The surface covered by this nanobody was a patch of helices, strands and adjoining loops, where leucines and isoleucines lay among polar and charged side chains. It belonged to a GyrI-like small molecule binding domain-containing protein from a marine sediment metagenome. All structures and changes in binding described here came from computation, and none was measured.

Target sequence: MEKILIATVQHKHGTNFYAAKSLSGLTKQLAKYTRDWWDKECFDIQMPKSEIDQVDTYFINVDSESLELSGHIEIYD

Starting nanobody: QVQLQESGGGLVQPGGSLRLSCAASGDFLSIYSVGWYRQAPGHQRELVAVKTSPVLTTYTESVKGRFTISRDNARKMVYLQMNSLKPEDTAVYYCNAETEPDEDSGEPAINYWGQGTQVTVSS

The two are predicted to dock like this:
């Protein structure tokens, strides 16, 4: 029985869903999301080099968006 | 290499609080995420909390709002603050530390575990 983690990002245009087997796998996807929107949402903040810091800095500073993480979710066939 | 040792478990009445501690030795700064798992008799070990960063932190639904995981890199400590304890929280609690998987080399994440500490919430 496989277990996954889910992340949701709520923003003004809707909700994005991300899934991975681990928090590191979610972090990679979330970091790419933050990089794609960095120039528009965090224009006055230098983008950190690490993906963890990218996610932290983005969601701490972009008040209009929220990130929620699930616990383990079991996947069935 | 990382070694983990839990402490702080014990017997507590419903509604009470406990703070679990996990002392790490070795290369703690190489650890990508820290976590707490629990296992009750006859059940599988389940995720309680996992933390990579202040934003990248999550909990199993049944403990949200009651438990708080924290990490102190300077002291090489992981904590679990457990408030509003219920009988269903009774379990052995395990500290976990996980390295980052290396996608370039295909190396999987390495998980380190403590020996566990018993938490008993009397009905």
């Amino acid at each position: 029985m496989e277990k996954i983690l889910i992340a949701t990002v709520q923003h003004k245009h809707g909700t994005n869903f991300y899934a991975a087997k681990s928090l590191s796998g979610l972090t990679k996807q979330l970091a790419k999301y933050t990089r794609d929107w960095w120039d528009k949402e965090c224009f006055d903040i230098q983008m950190p080099k690490s993906e963890i810091d990218q996610v932290d800095t983005y969601f701490i500073n972009v008040d209009s968006e929220s990130l929620e993480l699930s616990g383990h979710i079991e996947i069935y066939d | 290499q990382v070694q983990l040792q839990e402490s702080g478990g014990g017997l507590v009445q419903p509604g009470g609080s406990l703070r679990l501690s996990c002392a790490a030795s070795g290369d703690f700064l190489s650890i990508y995420s820290v976590g707490w798992y629990r296992q009750a008799p006859g059940h599988q070990r389940e995720l309680v909390a996992v933390k990579t960063s202040p934003v990248l932190t999550t909990y199993t639904e049944s403990v949200k709002g009651r438990f708080t995981i924290s990490r102190d890199n300077a002291r090489k400590m992981v904590y679990l603050q457990m408030n509003s304890l219920k009988p269903e929280d009774t379990a052995v609690y395990y500290c976990n530390a996980e390295t980052e998987p290396d996608e370039d080399s295909g190396e999987p994440a390495i998980n380190y575990w403590g020996q566990g500490t018993q938490v008993t919430v009397s009905s």

Residues are numbered sequentially along each chain, without an antibody numbering scheme. At the start, CDR2 supplied most of the interface. Its V50 rested on target L23, T52 on target I52, and L56 on target T27, I52 and V55. Binder S53 hydrogen-bonded to target D56, while binder V55 made a backbone hydrogen bond to that aspartate and lay against target D56, F59 and I60. Binder T58 met target L69 and S70. Outside CDR2, Y32 touched target S24 and I52, framework L47 touched target H72, and E103 formed a salt bridge with target K28. Each candidate was built from the incumbent, the best design so far, and compared with it.

Y32→N/S53→G, in CDR1 and CDR2, was predicted to be deleterious. Asparagine hydrogen-bonded to target S24 but gave up the tyrosine's packing against S24 and I52. Glycine lost the serine's hydrogen bond to target D56, although binder P54 now leaned on that residue. Either loss could have been responsible.

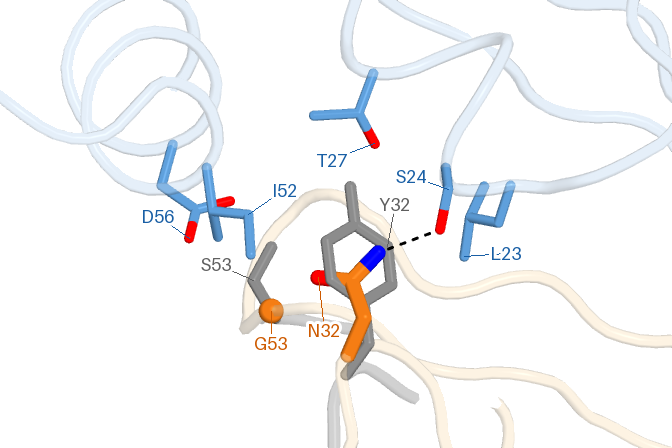
Y32→N/S53→G near target S24, I52 and D56, with old side chains in gray, new ones in orange and target residues in blue. Dashes in these pictures mark polar contacts in a single prediction; some don't hold up in repeat predictions, and the text doesn't count them.

The CDR2 pair V50→L/P54→G was predicted to destabilize the complex severely. Valine had rested on target L23, while proline had only grazed target D56. The candidate could not be placed reliably, so crowding by the larger leucine and loosening of the loop by glycine were only possible explanations.

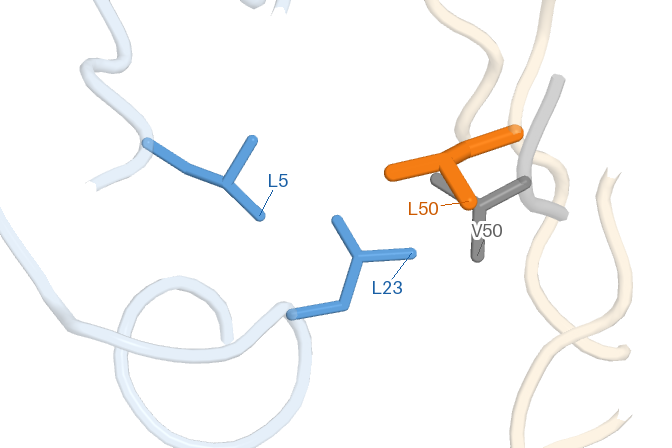
V50→L beside target L5 and L23.

T58→S, also in CDR2, was predicted to be damaging. Threonine had packed against target L69 and S70 and hydrogen-bonded to the backbone of both. Serine kept only the packing with L69 and the bond to S70, and binder E103 lost its packing against target K28. Threonine's methyl group may have helped to seat this part of the loop.

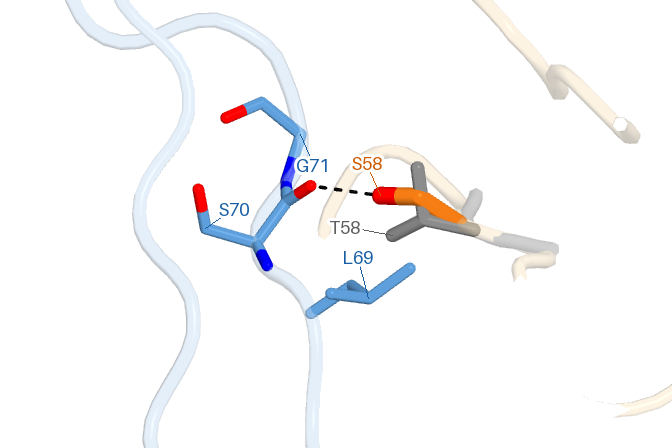
T58→S beside target L69, S70 and G71.

For L56→G/T58→S, the prediction was strongly deleterious. No dependable binding geometry emerged. Glycine removed the side chain that had lain against target T27, I52 and V55. Since T58→S alone had cost less, losing the leucine probably added to the harm.

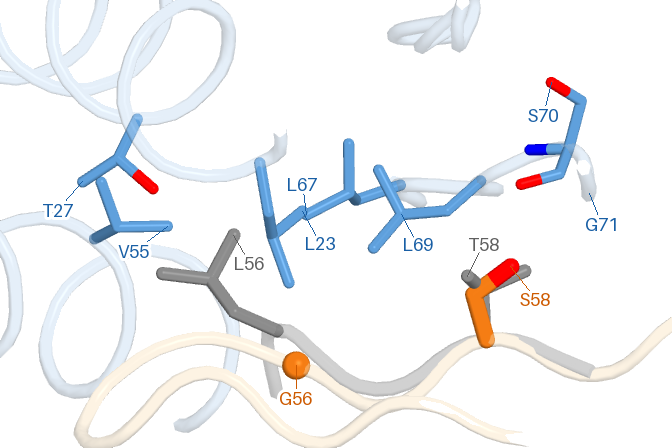
L56→G/T58→S overlaid on the incumbent's pose, with target T27, V55, L69 and S70.

Y32→R/T57→H was predicted to be neutral, and the incumbent stayed. Arginine preserved the tyrosine's packing against target S24 and I52 and added a hydrogen bond to S24, suggesting that its long aliphatic stem could stand in for the ring. In CDR2, histidine merely brushed target L69, as threonine had.

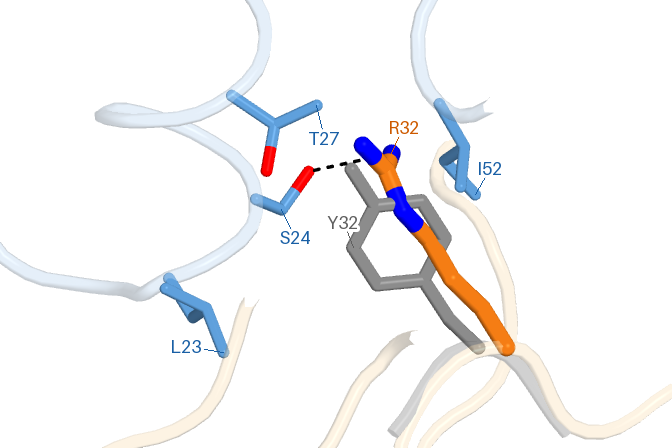
Y32→R near target S24 and I52.

The single CDR2 swap T52→P was predicted to be highly damaging. Threonine had sat against target I52, and the proline candidate had no trustworthy placement. Proline restricts the backbone and lacks an amide hydrogen, so it may have distorted the start of the loop.

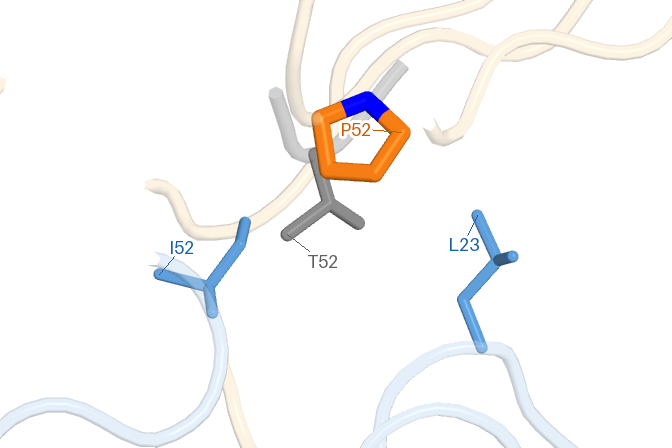
T52→P beside target L23 and I52.

Y32→R/L56→H was predicted to destabilize the complex greatly. Its contacts could not be assigned with confidence. Because arginine at position 32 had been tolerated in another pairing, suspicion fell on histidine, a polar ring replacing the leucine that had met the largely nonpolar surface of target T27, I52 and V55.

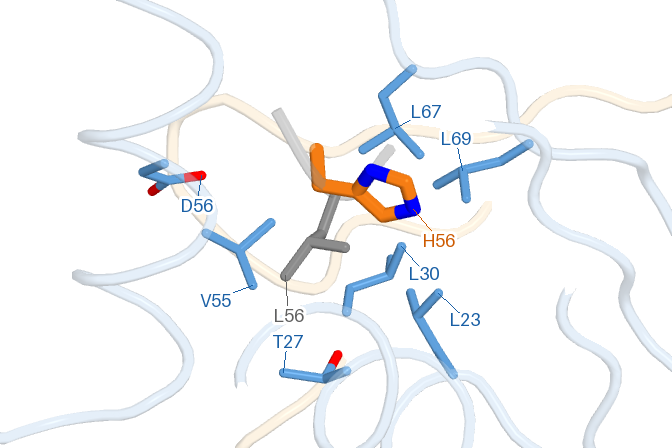
L56→H overlaid on the incumbent's pose, among target L23, T27, L30 and V55.

On its own, L56→Y was predicted to be severely deleterious. The leucine's packing against the target helices gave way to an uncertain binding mode. This candidate isolated position 56, and suggested that a broad, rigid ring fitted poorly where a branched aliphatic side chain had sat.

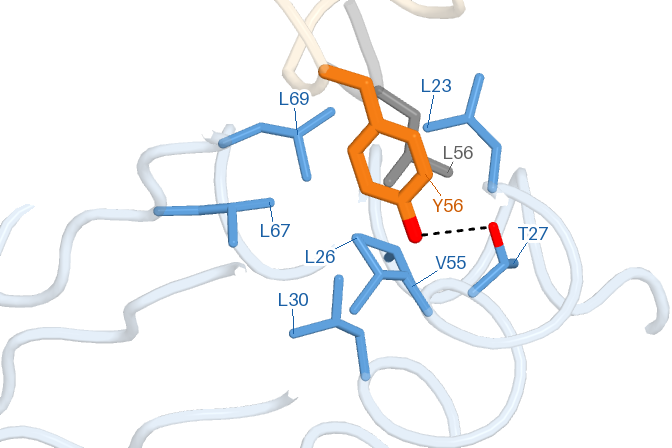
L56→Y among target L23, T27, L30, V55 and L67.

With V50→Y/L56→F, the predicted effect was very damaging. Aromatic rings replaced the valine on target L23 and the leucine on target T27, I52 and V55, and no reliable complex resulted. The swaps could not be separated, but the outcome was consistent with shape mattering at position 56 as well as hydrophobicity.

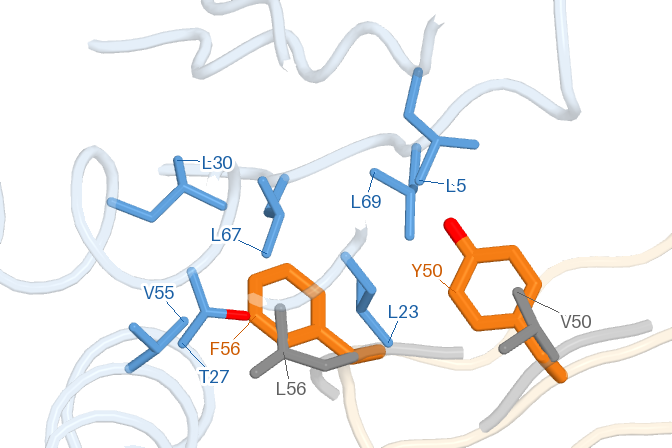
V50→Y/L56→F with target L5, L23, T27 and V55.

P54→R in CDR2 was predicted to be tolerated. Where proline had scarcely reached target D56, arginine made a backbone hydrogen bond to it and lay against target I60. These added contacts brought no clear predicted gain, and the swap was not kept. Proline itself appeared dispensable here.

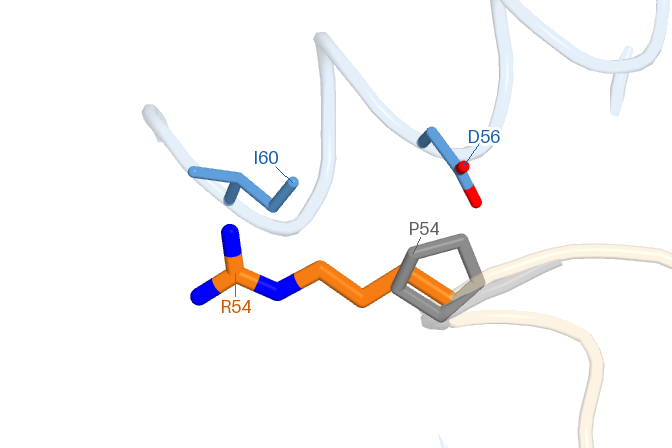
P54→R beside target D56 and I60.

T52→V/T57→I was predicted to be neutral. Valine kept threonine's contact with target I52 and also reached L23, while position 57 still only skimmed target L69. Binder T58 shifted a hydrogen bond from the backbone of target L69 to that of G71 and stopped packing against S70, and binder E103 lost its packing on target K28. Gains and losses may have cancelled, and the starting design remained the incumbent.

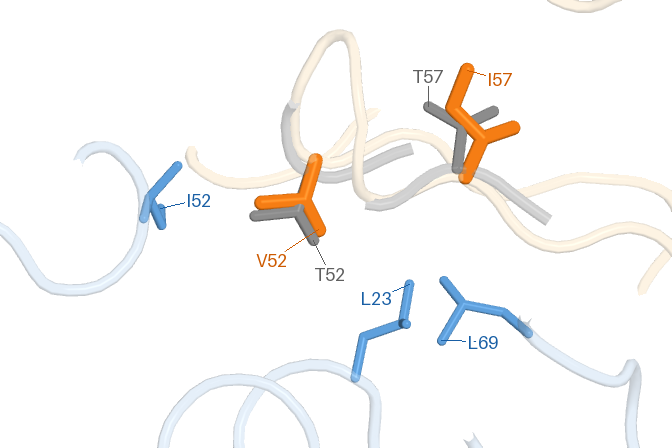
T52→V/T57→I with target L23, I52 and L69.

The CDR2 swaps V55→P/T57→D were predicted to destabilize the complex sharply. Valine had made a backbone hydrogen bond to target D56 and covered D56, F59 and I60, whereas threonine had hardly met target L69. The new geometry was uncertain. Proline might have prevented the backbone bond, though a charge near the target leucine could also have hurt.

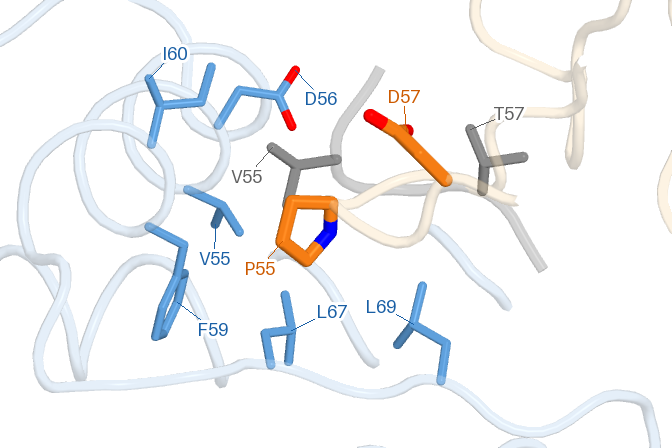
V55→P/T57→D with target D56, F59, I60 and L69.

T58→I/S105→D, in CDR2 and CDR3, was predicted to be advantageous, and both swaps were carried forward. Isoleucine surrendered threonine's hydrogen bonds to the target backbone and packed against the strand residues L5 and L69 of the target, while binder V50 lost contact with target L23. Position 105 had no lasting target contact before or after. Better hydrophobic packing at position 58 was a plausible cause, but a contribution from the aspartate could not be excluded.

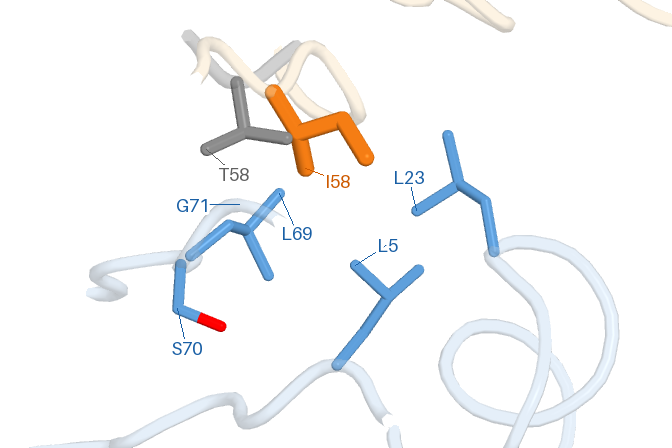
T58→I among target L5, L23, L69 and S70.

T52→L was predicted to stabilize the complex, and this candidate became the incumbent. Threonine had touched only target I52, but leucine spanned I52 and L23, and binder I58 now reached target L23 too. Valine had contacted the same pair without a predicted benefit, so leucine's longer reach or the presence of I58 may have made the difference.

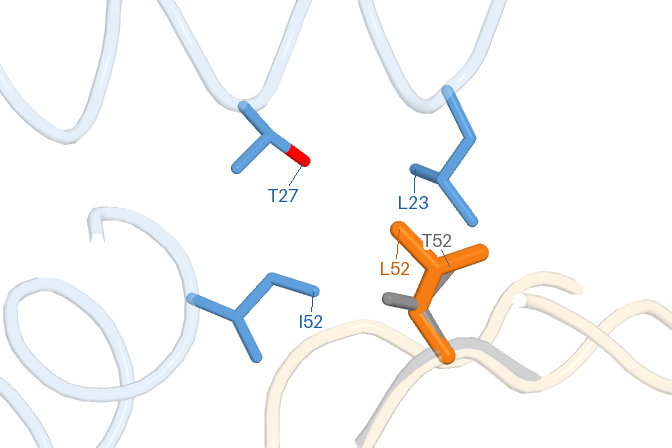
T52→L beside target L23, T27 and I52.

V55→Y was predicted to be deleterious. Tyrosine retained the valine's backbone hydrogen bond to target D56 and its packing against D56 and I60. It also reached target F59, which valine no longer did in the incumbent, and binder I58 gained contact with target S70. These contacts did not explain the decline.

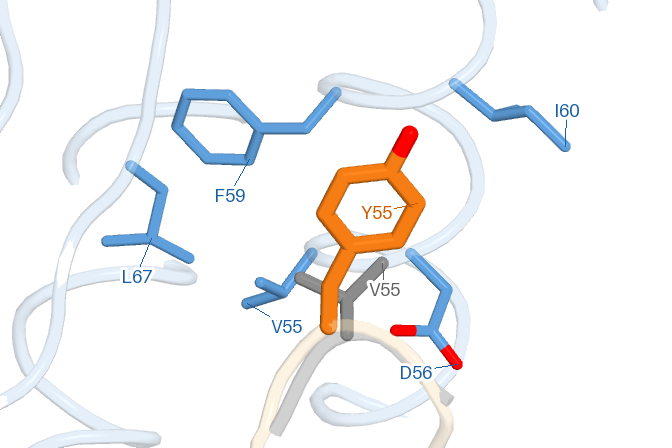
Binder V55→Y beside target D56, F59 and I60.

The prediction for I58→M was strongly damaging. Isoleucine had nestled against target L5, L23 and L69, whereas methionine kept only L5 and touched G71 instead. Binder Y59 also lost its main-chain hydrogen bond with target G71. A flexible, unbranched chain seemed a poor substitute among these leucines, despite being hydrophobic.

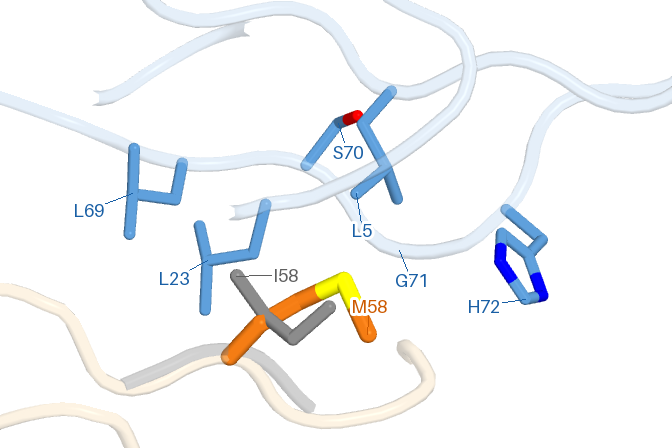
I58→M among target L5, L23, L69 and G71.

L56→W/I58→N was predicted to be highly deleterious. Leucine had engaged target T27, I52 and V55, and isoleucine target L5, L23 and L69, but the candidate found no convincing placement. Tryptophan may have been too bulky, and asparagine too polar for its leucine neighbours.

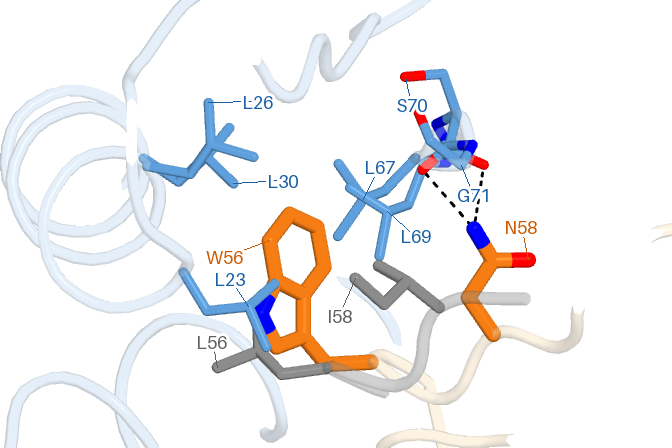
L56→W/I58→N with target L23, L30, L67 and L69.

L52→Q/Y59→K, both in CDR2, was predicted to be beneficial and gave a new incumbent. Glutamine kept the leucine's packing against target L23 and I52 while hydrogen-bonding to target S24 and T27. Lysine lost the tyrosine's main-chain bond with target G71 and only grazed S70 and G71. Binder V50 regained target L23 as binder I58 left it, and binder K64 lost a hydrogen bond to the backbone of target L69. Glutamine's combination of a nonpolar stem and a polar tip offered a likely explanation, although neither swap was tested alone.

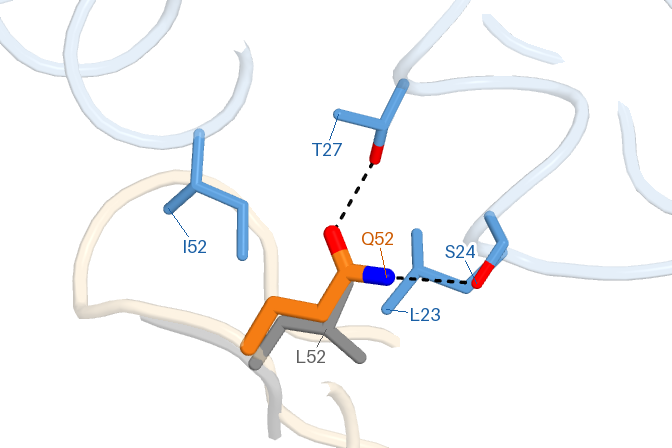
L52→Q among target L23, S24, T27 and I52.

The best design overall carried T52→Q/T58→I/Y59→K/S105→D. Together these swaps were predicted to stabilize the complex greatly relative to the start, and the interface was modelled with confidence.

Final nanobody: QVQLQESGGGLVQPGGSLRLSCAASGDFLSIYSVGWYRQAPGHQRELVAVKQSPVLTIKTESVKGRFTISRDNARKMVYLQMNSLKPEDTAVYYCNAETEPDEDDGEPAINYWGQGTQVTVSS

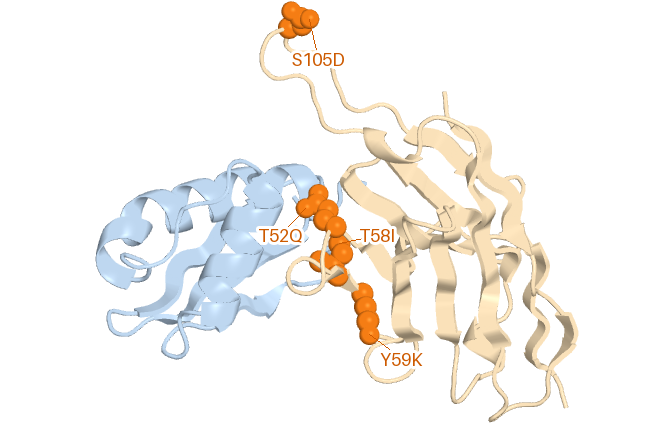
The whole final complex, with the target in pale blue, the binder in pale orange and side chains that differ from the start as orange spheres.

Against this target, the predictions favored an interface carried by CDR2, especially binder positions 52, 55, 56 and 58. Position 52 did best with a side chain long enough to lie across target L23 and I52, and in the best design it also hydrogen-bonded to target S24 and T27. Position 56 favored leucine against the helices. Position 58 favored a β-branched residue, with isoleucine against target L5 and L69 in the best design. At position 55, valine was preferred to tyrosine and made a backbone hydrogen bond to target D56. Around this core, the best design kept V50 on target L23, S53 bonded to target D56, Y32 on target S24 and I52, L47 on target H72, and E103 paired with target K28. Binder positions 32, 54 and 57 accepted some variation.

The predictions disfavored proline at binder position 52, tyrosine at 55 or 56, and serine or methionine at 58. Glycine or other rings at 56, larger residues at 50, proline at 55 and asparagine at 58 also warranted caution, though they appeared only in paired swaps. Overall, the predictions favored side chains shaped to fit the target's aliphatic patch, with polar groups placed where the target offered a partner.